Scientist: The surface this minibinder covers on its target, the cell division protein FtsQ from Bacteroidota, takes in the edge of a strand, a helical stretch and nearby loops.

The target sequence is: MIAFIQHDKFWKAQVAQLDMNSRGEITILPQVTGQLVEFGSAVDFENKFRKLMIFYKEILPTRGWTRYKRINLEYDGQIIAE

The 65-residue starting design is: PDIFILDENGEIRLIDPDGKEYLLDVIPKGSPTYKAALNEYPDFAKRGGVDPEPVEAFIRAILQN

The predicted pose of the binder on its target:
């Protein structure tokens, strides 16, 4: 996961902070967007980053850039935003 | 919370906190409406005290991908 971020121009710039708790649960603080990202585990992390890109490209322009404060990517096929 | 359901065909459904379900109308990437939506973000960031230059770079990167 860390190597993936370091070798991706977009994610290297966008991932300002990555935190992992004692249960392996990951939280990402994005550089530009203000939404805290609840990533869950590192399992299937490439798909979770693809979902986050869909959120930025498809969902936020339609729903409003400042509407959400927290994004959950844990669950397959879903993005939960609050 | 809002729940966005992503299907294999690229369609996005929204389930709002009241349980109502909508098909999300995706804005075409080349449309004037899409460009207007992207241009609103630097202004919102500036009003919130955030430097707009990193936001503009982010928007440019999204358009390229």
């Amino acid at each position: 996961m860390i190597a993936f971020i370091q070798h991706d121009k977009f994610w290297k710039a966008q991932v300002a902070q990555l935190d992992m708790n004692s249960r392996g649960e990951i939280t990402i603080l994005p550089q530009v967007t203000g939404q805290l990202v609840e990533f869950g585990s590192a399992v299937d992390f490439e798909n979770k980053f693809r979902k986050l890109m869909i959120f930025y490209k498809e969902i936020l322009p339609t729903r409003g850039w400042t509407r959400y404060k927290r994004i959950n990517l844990e669950y397959d096929g879903q993005i939960i935003a609050e | 919370p809002d729940i966005f359901i992503l299907d294999e065909n690229g369609e996005i459904r929204l389930i709002d906190p009241d349980g109502k379900e909508y098909l999300l109308d995706v804005i075409p990437k080349g449309s004037p409406t899409y460009k207007a939506a992207l241009n609103e973000y630097p202004d919102f960031a500036k009003r919130g005290g955030v430097d707009p230059e990193p936001v503009e770079a982010f928007i440019r990167a999204i358009l390229q991908n």

How do they fit together?

Colleague: The binder's first strand pairs with the target's backbone from Gly77 to Ala81. Its second strand and a loop lie against the target helix around Ile59 and Arg63, while its two helices cover target Phe10, Val32, Tyr56 and Trp65. These structures and all the binding effects are computed, not measured, and may be mistaken.

Scientist: What happens with Leu6 to Pro and Tyr41 to Arg in the binder?

Colleague: That mutant is expected to bind about as well as the start, which remains the running best. In the first strand, proline keeps Leu6's contact with target Ile54 but loses Ile79 and the backbone hydrogen bond to Gly77. In the first helix, arginine keeps Tyr41's contact with target Trp65 but loses Val32 and Thr33. The contacts don't explain why these losses cost so little.

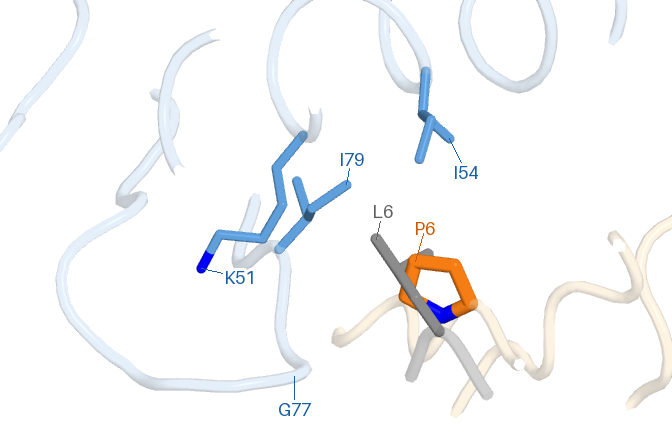
Leu6 to Pro near target Ile54, Gly77 and Ile79, with the old side chain gray, the new one orange and target residues blue. Here and below, any dashes link polar atoms that lie close in one sampled model; the text follows the consensus of the predictions, so the two can differ.

Scientist: And Leu14 to Asn with Leu24 to Asn?

Colleague: A far weaker binder is expected. Leu14 in the second strand rests against target Arg63, and Leu24 in the loop covers target Ile59, Thr62 and Arg63. The mutant cannot be placed reliably on the target. Polar amides probably make poor replacements for this hydrophobic cover, though the two effects can't be separated.

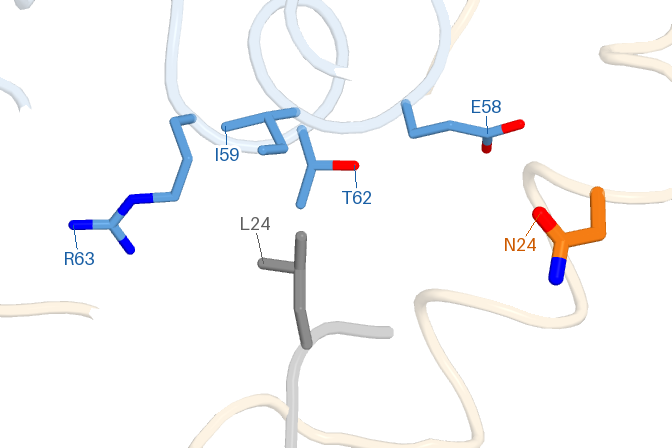
Leu24 to Asn, laid onto the earlier design's pose, beside target Ile59, Thr62 and Arg63.

Scientist: What about Leu24 to Ser alone?

Colleague: It is expected to be a weaker binder. Serine holds no consistent contact where leucine reaches target Ile59, Thr62 and Arg63. This suggests that the patch needs a nonpolar side chain long enough to span the gap.

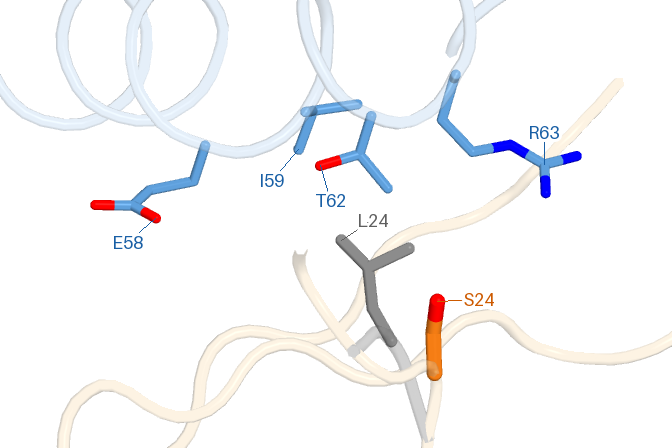
Leu24 to Ser beside target Ile59, Thr62 and Arg63.

Scientist: How does Ile3 to Thr with Leu6 to Pro fare?

Colleague: This mutant is expected to be a stronger binder, and it becomes the running best. Ile3 lies against target Ile80, whereas Thr3 meets target Gln78, which binder Ile5 no longer touches. Pro6 again keeps only target Ile54. Threonine suits a strand and a polar neighbour, but the contacts don't clearly explain the gain, and neither substitution can take the credit alone.

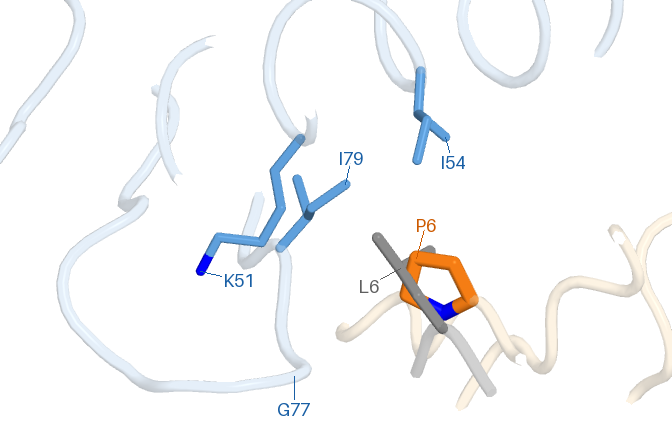
Leu6 to Pro near target Lys51, Ile54, Gly77 and Ile79.

Scientist: With those two carried forward, what does Ala37 to Arg do?

Colleague: It gives what is expected to be a stronger binder, so Arg37 joins the running best. Alanine, in the first helix, already touches target Pro61 and hydrogen-bonds through its backbone to target Trp65. Arginine keeps both and adds a hydrogen bond to the Pro61 backbone. Its long reach toward that carbonyl may account for the improvement.

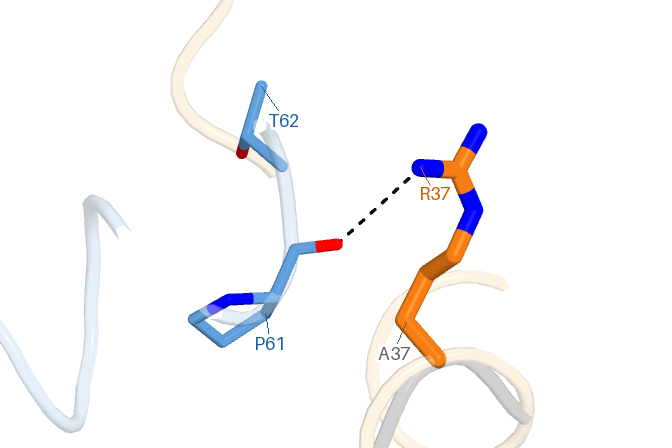
Ala37 to Arg beside target Pro61 and Thr62.

Scientist: A turn along that helix, what about Tyr41 to Lys?

Colleague: The mutant is expected to be a much weaker binder. Tyrosine sits against target Val32, Thr33 and Trp65 and hydrogen-bonds to the Val32 backbone, while lysine makes no lasting contact. A flexible, charged chain seems unable to replace the ring here, although the earlier mutant with Arg41 and Pro6 shows that losing it isn't always costly.

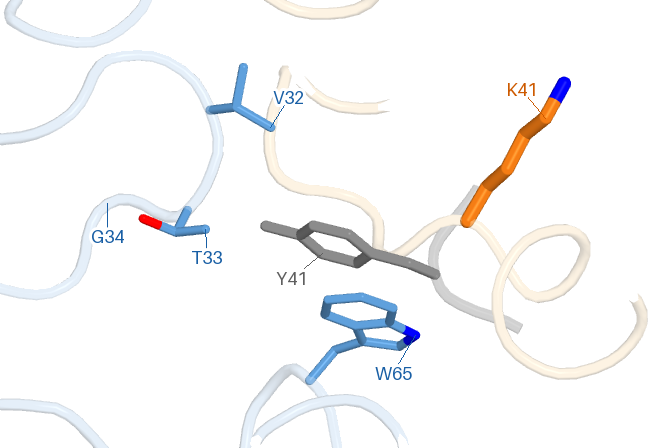
Tyr41 to Lys among target Val32, Thr33 and Trp65.

Scientist: What comes of Phe58 to Val in the binder's second helix?

Colleague: The expectation is a far weaker binder. Phe58 nestles among target Phe10, Gln14, Val32, Thr33, Tyr56 and Trp65. With valine, no trustworthy bound arrangement emerges, presumably because so small a side chain leaves this aromatic pocket underfilled.

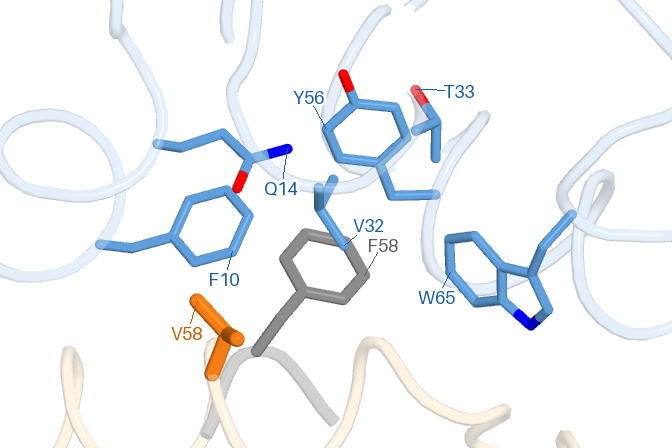
Phe58 to Val among target Phe10, Val32, Tyr56 and Trp65.

Scientist: And Pro1 to Arg together with Thr3 to Glu?

Colleague: That pair is expected to make a much weaker binder. Arg1 retains proline's contacts with target Ile80 and Glu82, and Glu3 hydrogen-bonds to target Gln78 where threonine simply rests against it. Nothing in those contacts explains the drop, so an added hydrogen bond is no guarantee of improvement.

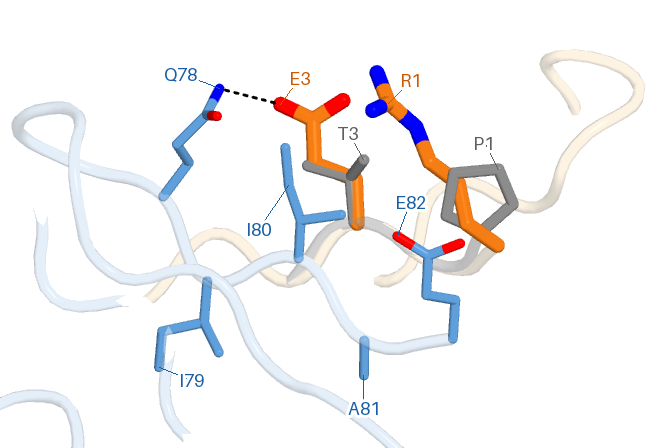
Pro1 to Arg and Thr3 to Glu along target Gln78 through Glu82.

Scientist: What does Phe4 to Trp do in the first strand?

Colleague: It is expected to be a far weaker binder. Phe4 fits against target Ile59, Arg63 and Tyr68 while its backbone pairs with target Ile79. The mutant's position on the target is uncertain, but a plausible reading is that the larger ring cannot fit without disturbing the strand pairing.

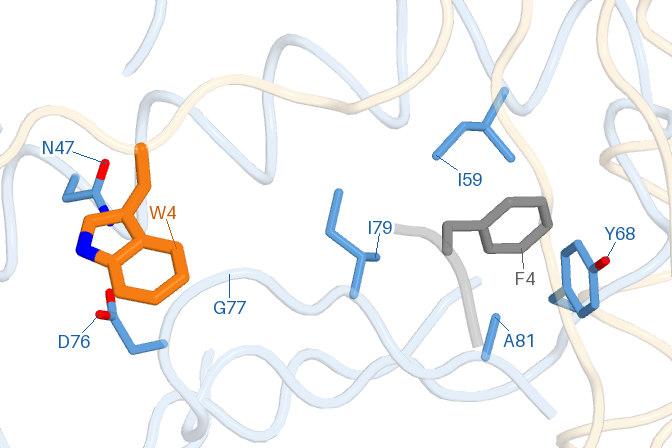
Phe4 to Trp, laid onto the earlier design's pose, near target Ile59, Tyr68 and Ile79.

Scientist: Suppose the substitutions are Pro1 to Ser and Arg37 to Ala.

Colleague: Then a weaker binder is expected. Ser1 only grazes the end of the target strand, where proline sits against Ile80 and Glu82, and Ala37 gives up the hydrogen bond to target Pro61. That agrees with the earlier gain from arginine, though serine's share is unknown.

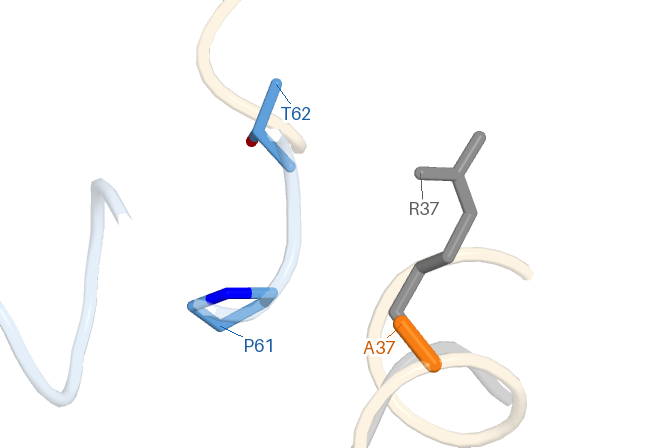
Arg37 to Ala beside target Pro61 and Thr62.

Scientist: How about Pro54 to Gln, in the second helix?

Colleague: This mutant is expected to be a weaker binder. Proline hardly reaches target Val32, while glutamine touches and hydrogen-bonds to target Gln31. Other contacts shift both ways: binder Val50 gains target Val32, for example, but binder Leu38 and Ile59 lose target Pro61 and Trp65, respectively. The helices may settle less favorably overall.

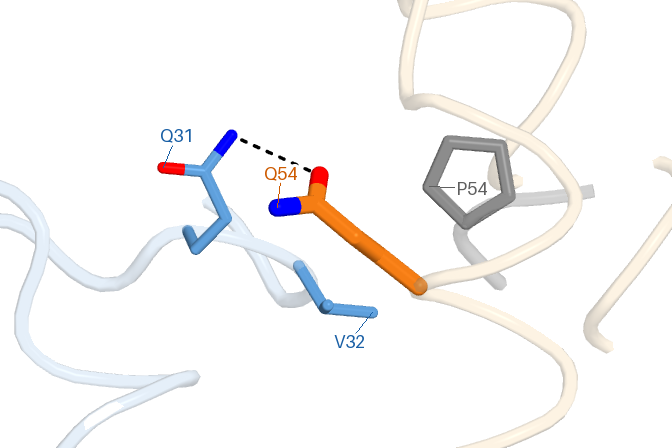
Pro54 to Gln beside target Gln31 and Val32.

Scientist: And Ala61 to Arg, further along that helix?

Colleague: A much weaker binder is predicted. Arginine keeps alanine's contact with target Phe10 and adds a salt bridge to target Asp8. However, binder Phe58 loses target Thr33, and binder Leu38 and Ile59 again lose target Pro61 and Trp65. Making room for the long side chain may cost more in packing than the charge pair returns.

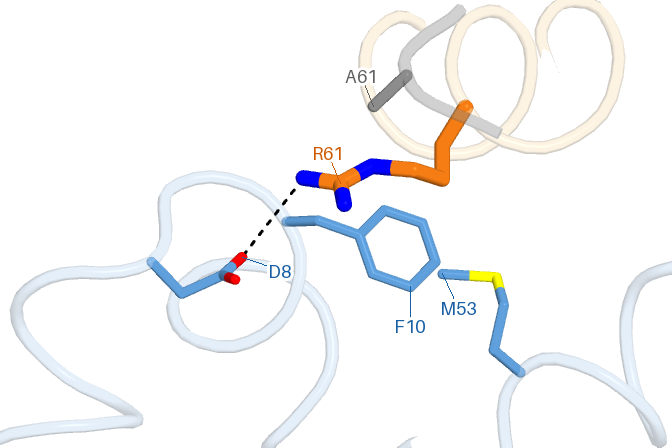
Ala61 to Arg, with the old binder laid onto the new pose, near target Asp8, Phe10 and Met53.

Scientist: What happens with Ile12 to Met plus Phe58 to Glu?

Colleague: Together they are expected to give a far weaker binder. Ile12, in the second strand, ordinarily touches target Glu58, but the mutant has no dependable placement from which to read new contacts. Burying a charge in binder Phe58's pocket is the likely problem, although methionine could contribute.

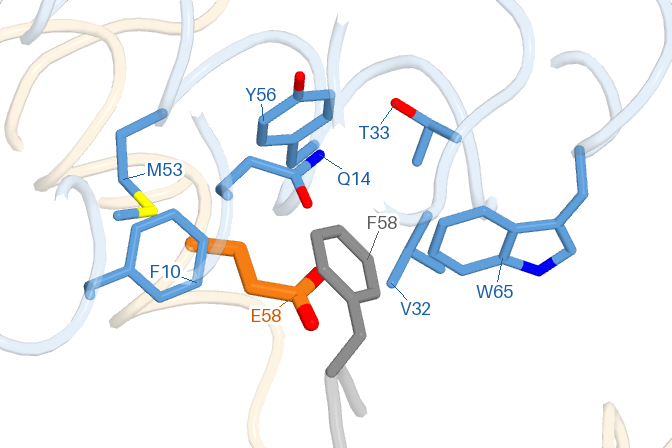
Phe58 to Glu, laid onto the earlier design's pose, among target Phe10, Val32, Tyr56 and Trp65.

Scientist: What about Phe58 to Trp?

Colleague: It too is expected to be a much weaker binder. Tryptophan still meets target Phe10, Gln14, Tyr56 and Trp65, but loses Val32 and Thr33, and binder Leu38, Ile59 and Asn65 also lose contacts. Taken with valine, this suggests that the pocket selects for phenylalanine's size and shape.

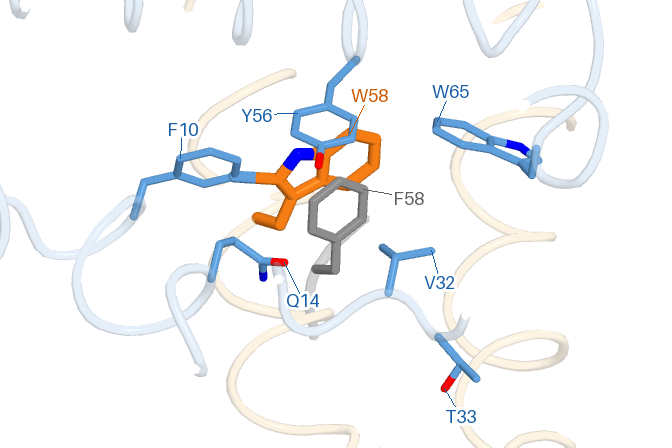
Phe58 to Trp among target Phe10, Gln14, Val32, Thr33, Tyr56 and Trp65.

Scientist: And Ile62 to Leu, a turn further on?

Colleague: The mutant is expected to be a stronger binder and becomes the running best. Leucine keeps isoleucine's contacts with target Phe10 and Tyr56 and adds target Lys57. Branching further from the backbone generally suits a helix, and here it may also help reach the lysine's hydrocarbon stem.

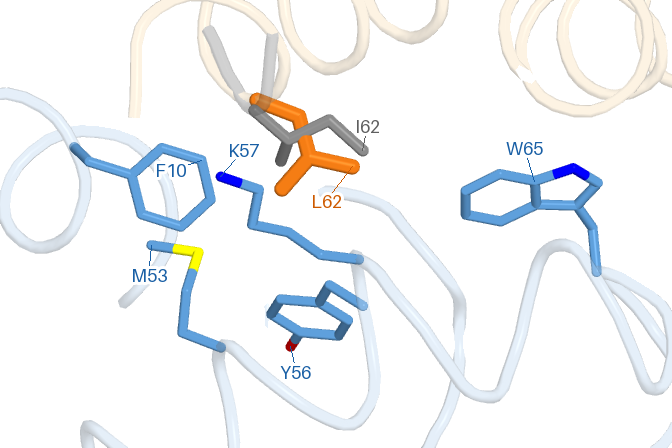
Ile62 to Leu near target Phe10, Tyr56 and Lys57.

Scientist: With Leu62 in place, how do Pro1 to Ser and Tyr41 to Lys fare?

Colleague: They are expected to yield a far weaker binder. Ser1 merely brushes target Ile80 and Glu82, and Lys41 retains target Trp65 but not Val32 or Thr33. The lysine substitution alone already carries a large predicted penalty, so it probably explains much of this one.

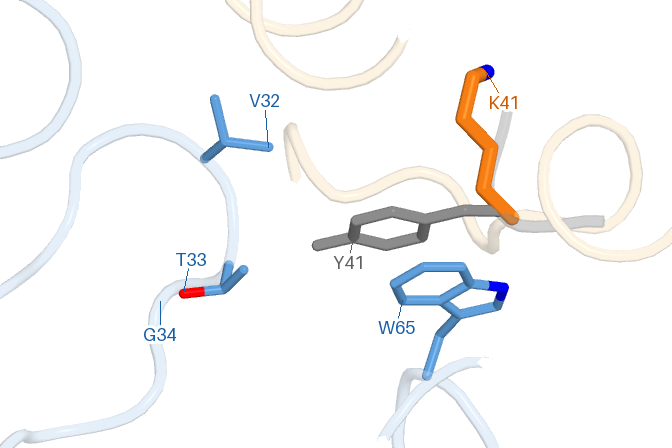
Tyr41 to Lys near target Val32, Thr33, Gly34 and Trp65.

Scientist: What does Ile27 to Leu do?

Colleague: Binding is expected to stay about the same, and the running best keeps isoleucine. This loop residue only skims target Thr62, and leucine skims target Glu58 and Thr62. Neither seems engaged enough for its shape to matter.

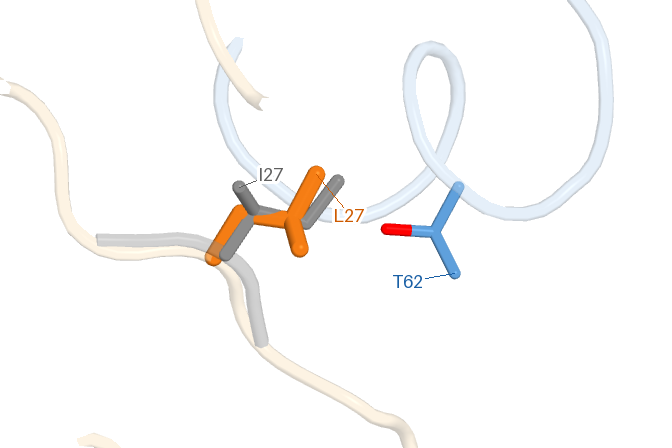
Ile27 to Leu beside target Thr62.

Scientist: And Tyr34 to Leu with Tyr41 to Gly?

Colleague: That mutant is expected to be a much weaker binder. In the first helix, Leu34 still touches target Pro61 but lacks tyrosine's hydrogen bond to the target Lys57 backbone. Gly41 leaves target Val32 and Thr33 and scarcely reaches Trp65. Glycine may also loosen the helix, though the substitutions' separate costs are unknown.

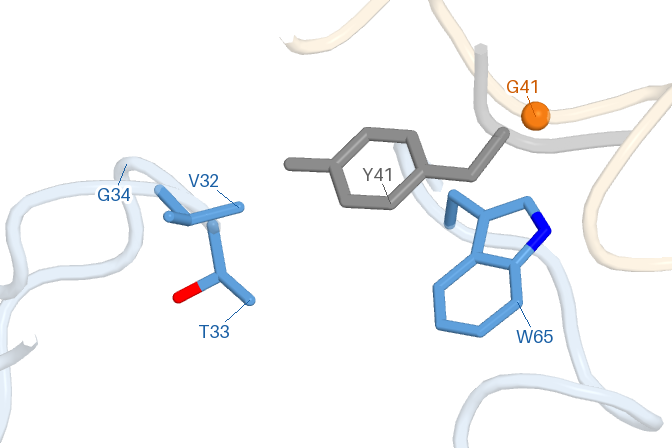
Tyr41 to Gly near target Val32, Thr33 and Trp65.

Scientist: Which design is best overall?

Colleague: The one carrying Ile3 to Thr, Leu6 to Pro, Ala37 to Arg and Ile62 to Leu. It is expected to be a far stronger binder than the start, and its interface is modelled with confidence.

Its sequence is: PDTFIPDENGEIRLIDPDGKEYLLDVIPKGSPTYKARLNEYPDFAKRGGVDPEPVEAFIRALLQN

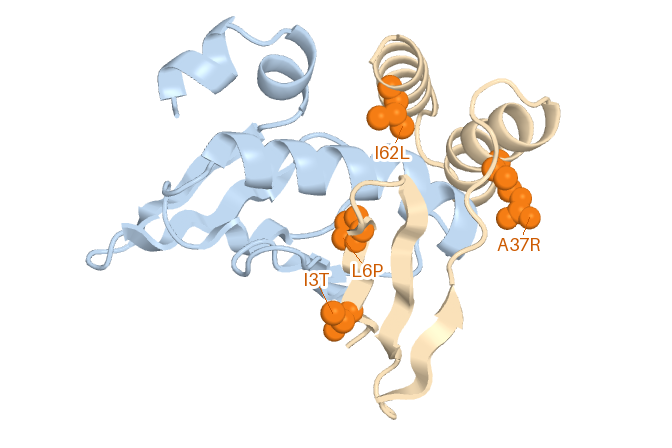
The whole final complex, with the target pale blue, the binder pale orange and the side chains that differ from the start as orange spheres.

Scientist: So what does this target want from a binder?

Colleague: The predictions favor closely fitted hydrophobic side chains alongside a paired strand. On the binder, that means phenylalanine at 58 for the pocket lined by target Phe10, Tyr56 and Trp65, phenylalanine at 4 and leucine at 24 against target Ile59 and Arg63, and tyrosine at 41 across target Val32, Thr33 and Trp65.

Around that core, they favor binder Leu62, the combination of Thr3 and Pro6, and Arg37 beside target Pro61, although arginine's extra hydrogen bond does not persist in the final model. They disfavor shrinking or charging binder position 58, tryptophan at 4 or 58, small polar residues at 24, and lysine at 41. They also argue against gaining a polar contact at the expense of existing packing, as with glutamine at binder position 54 or arginine at 61.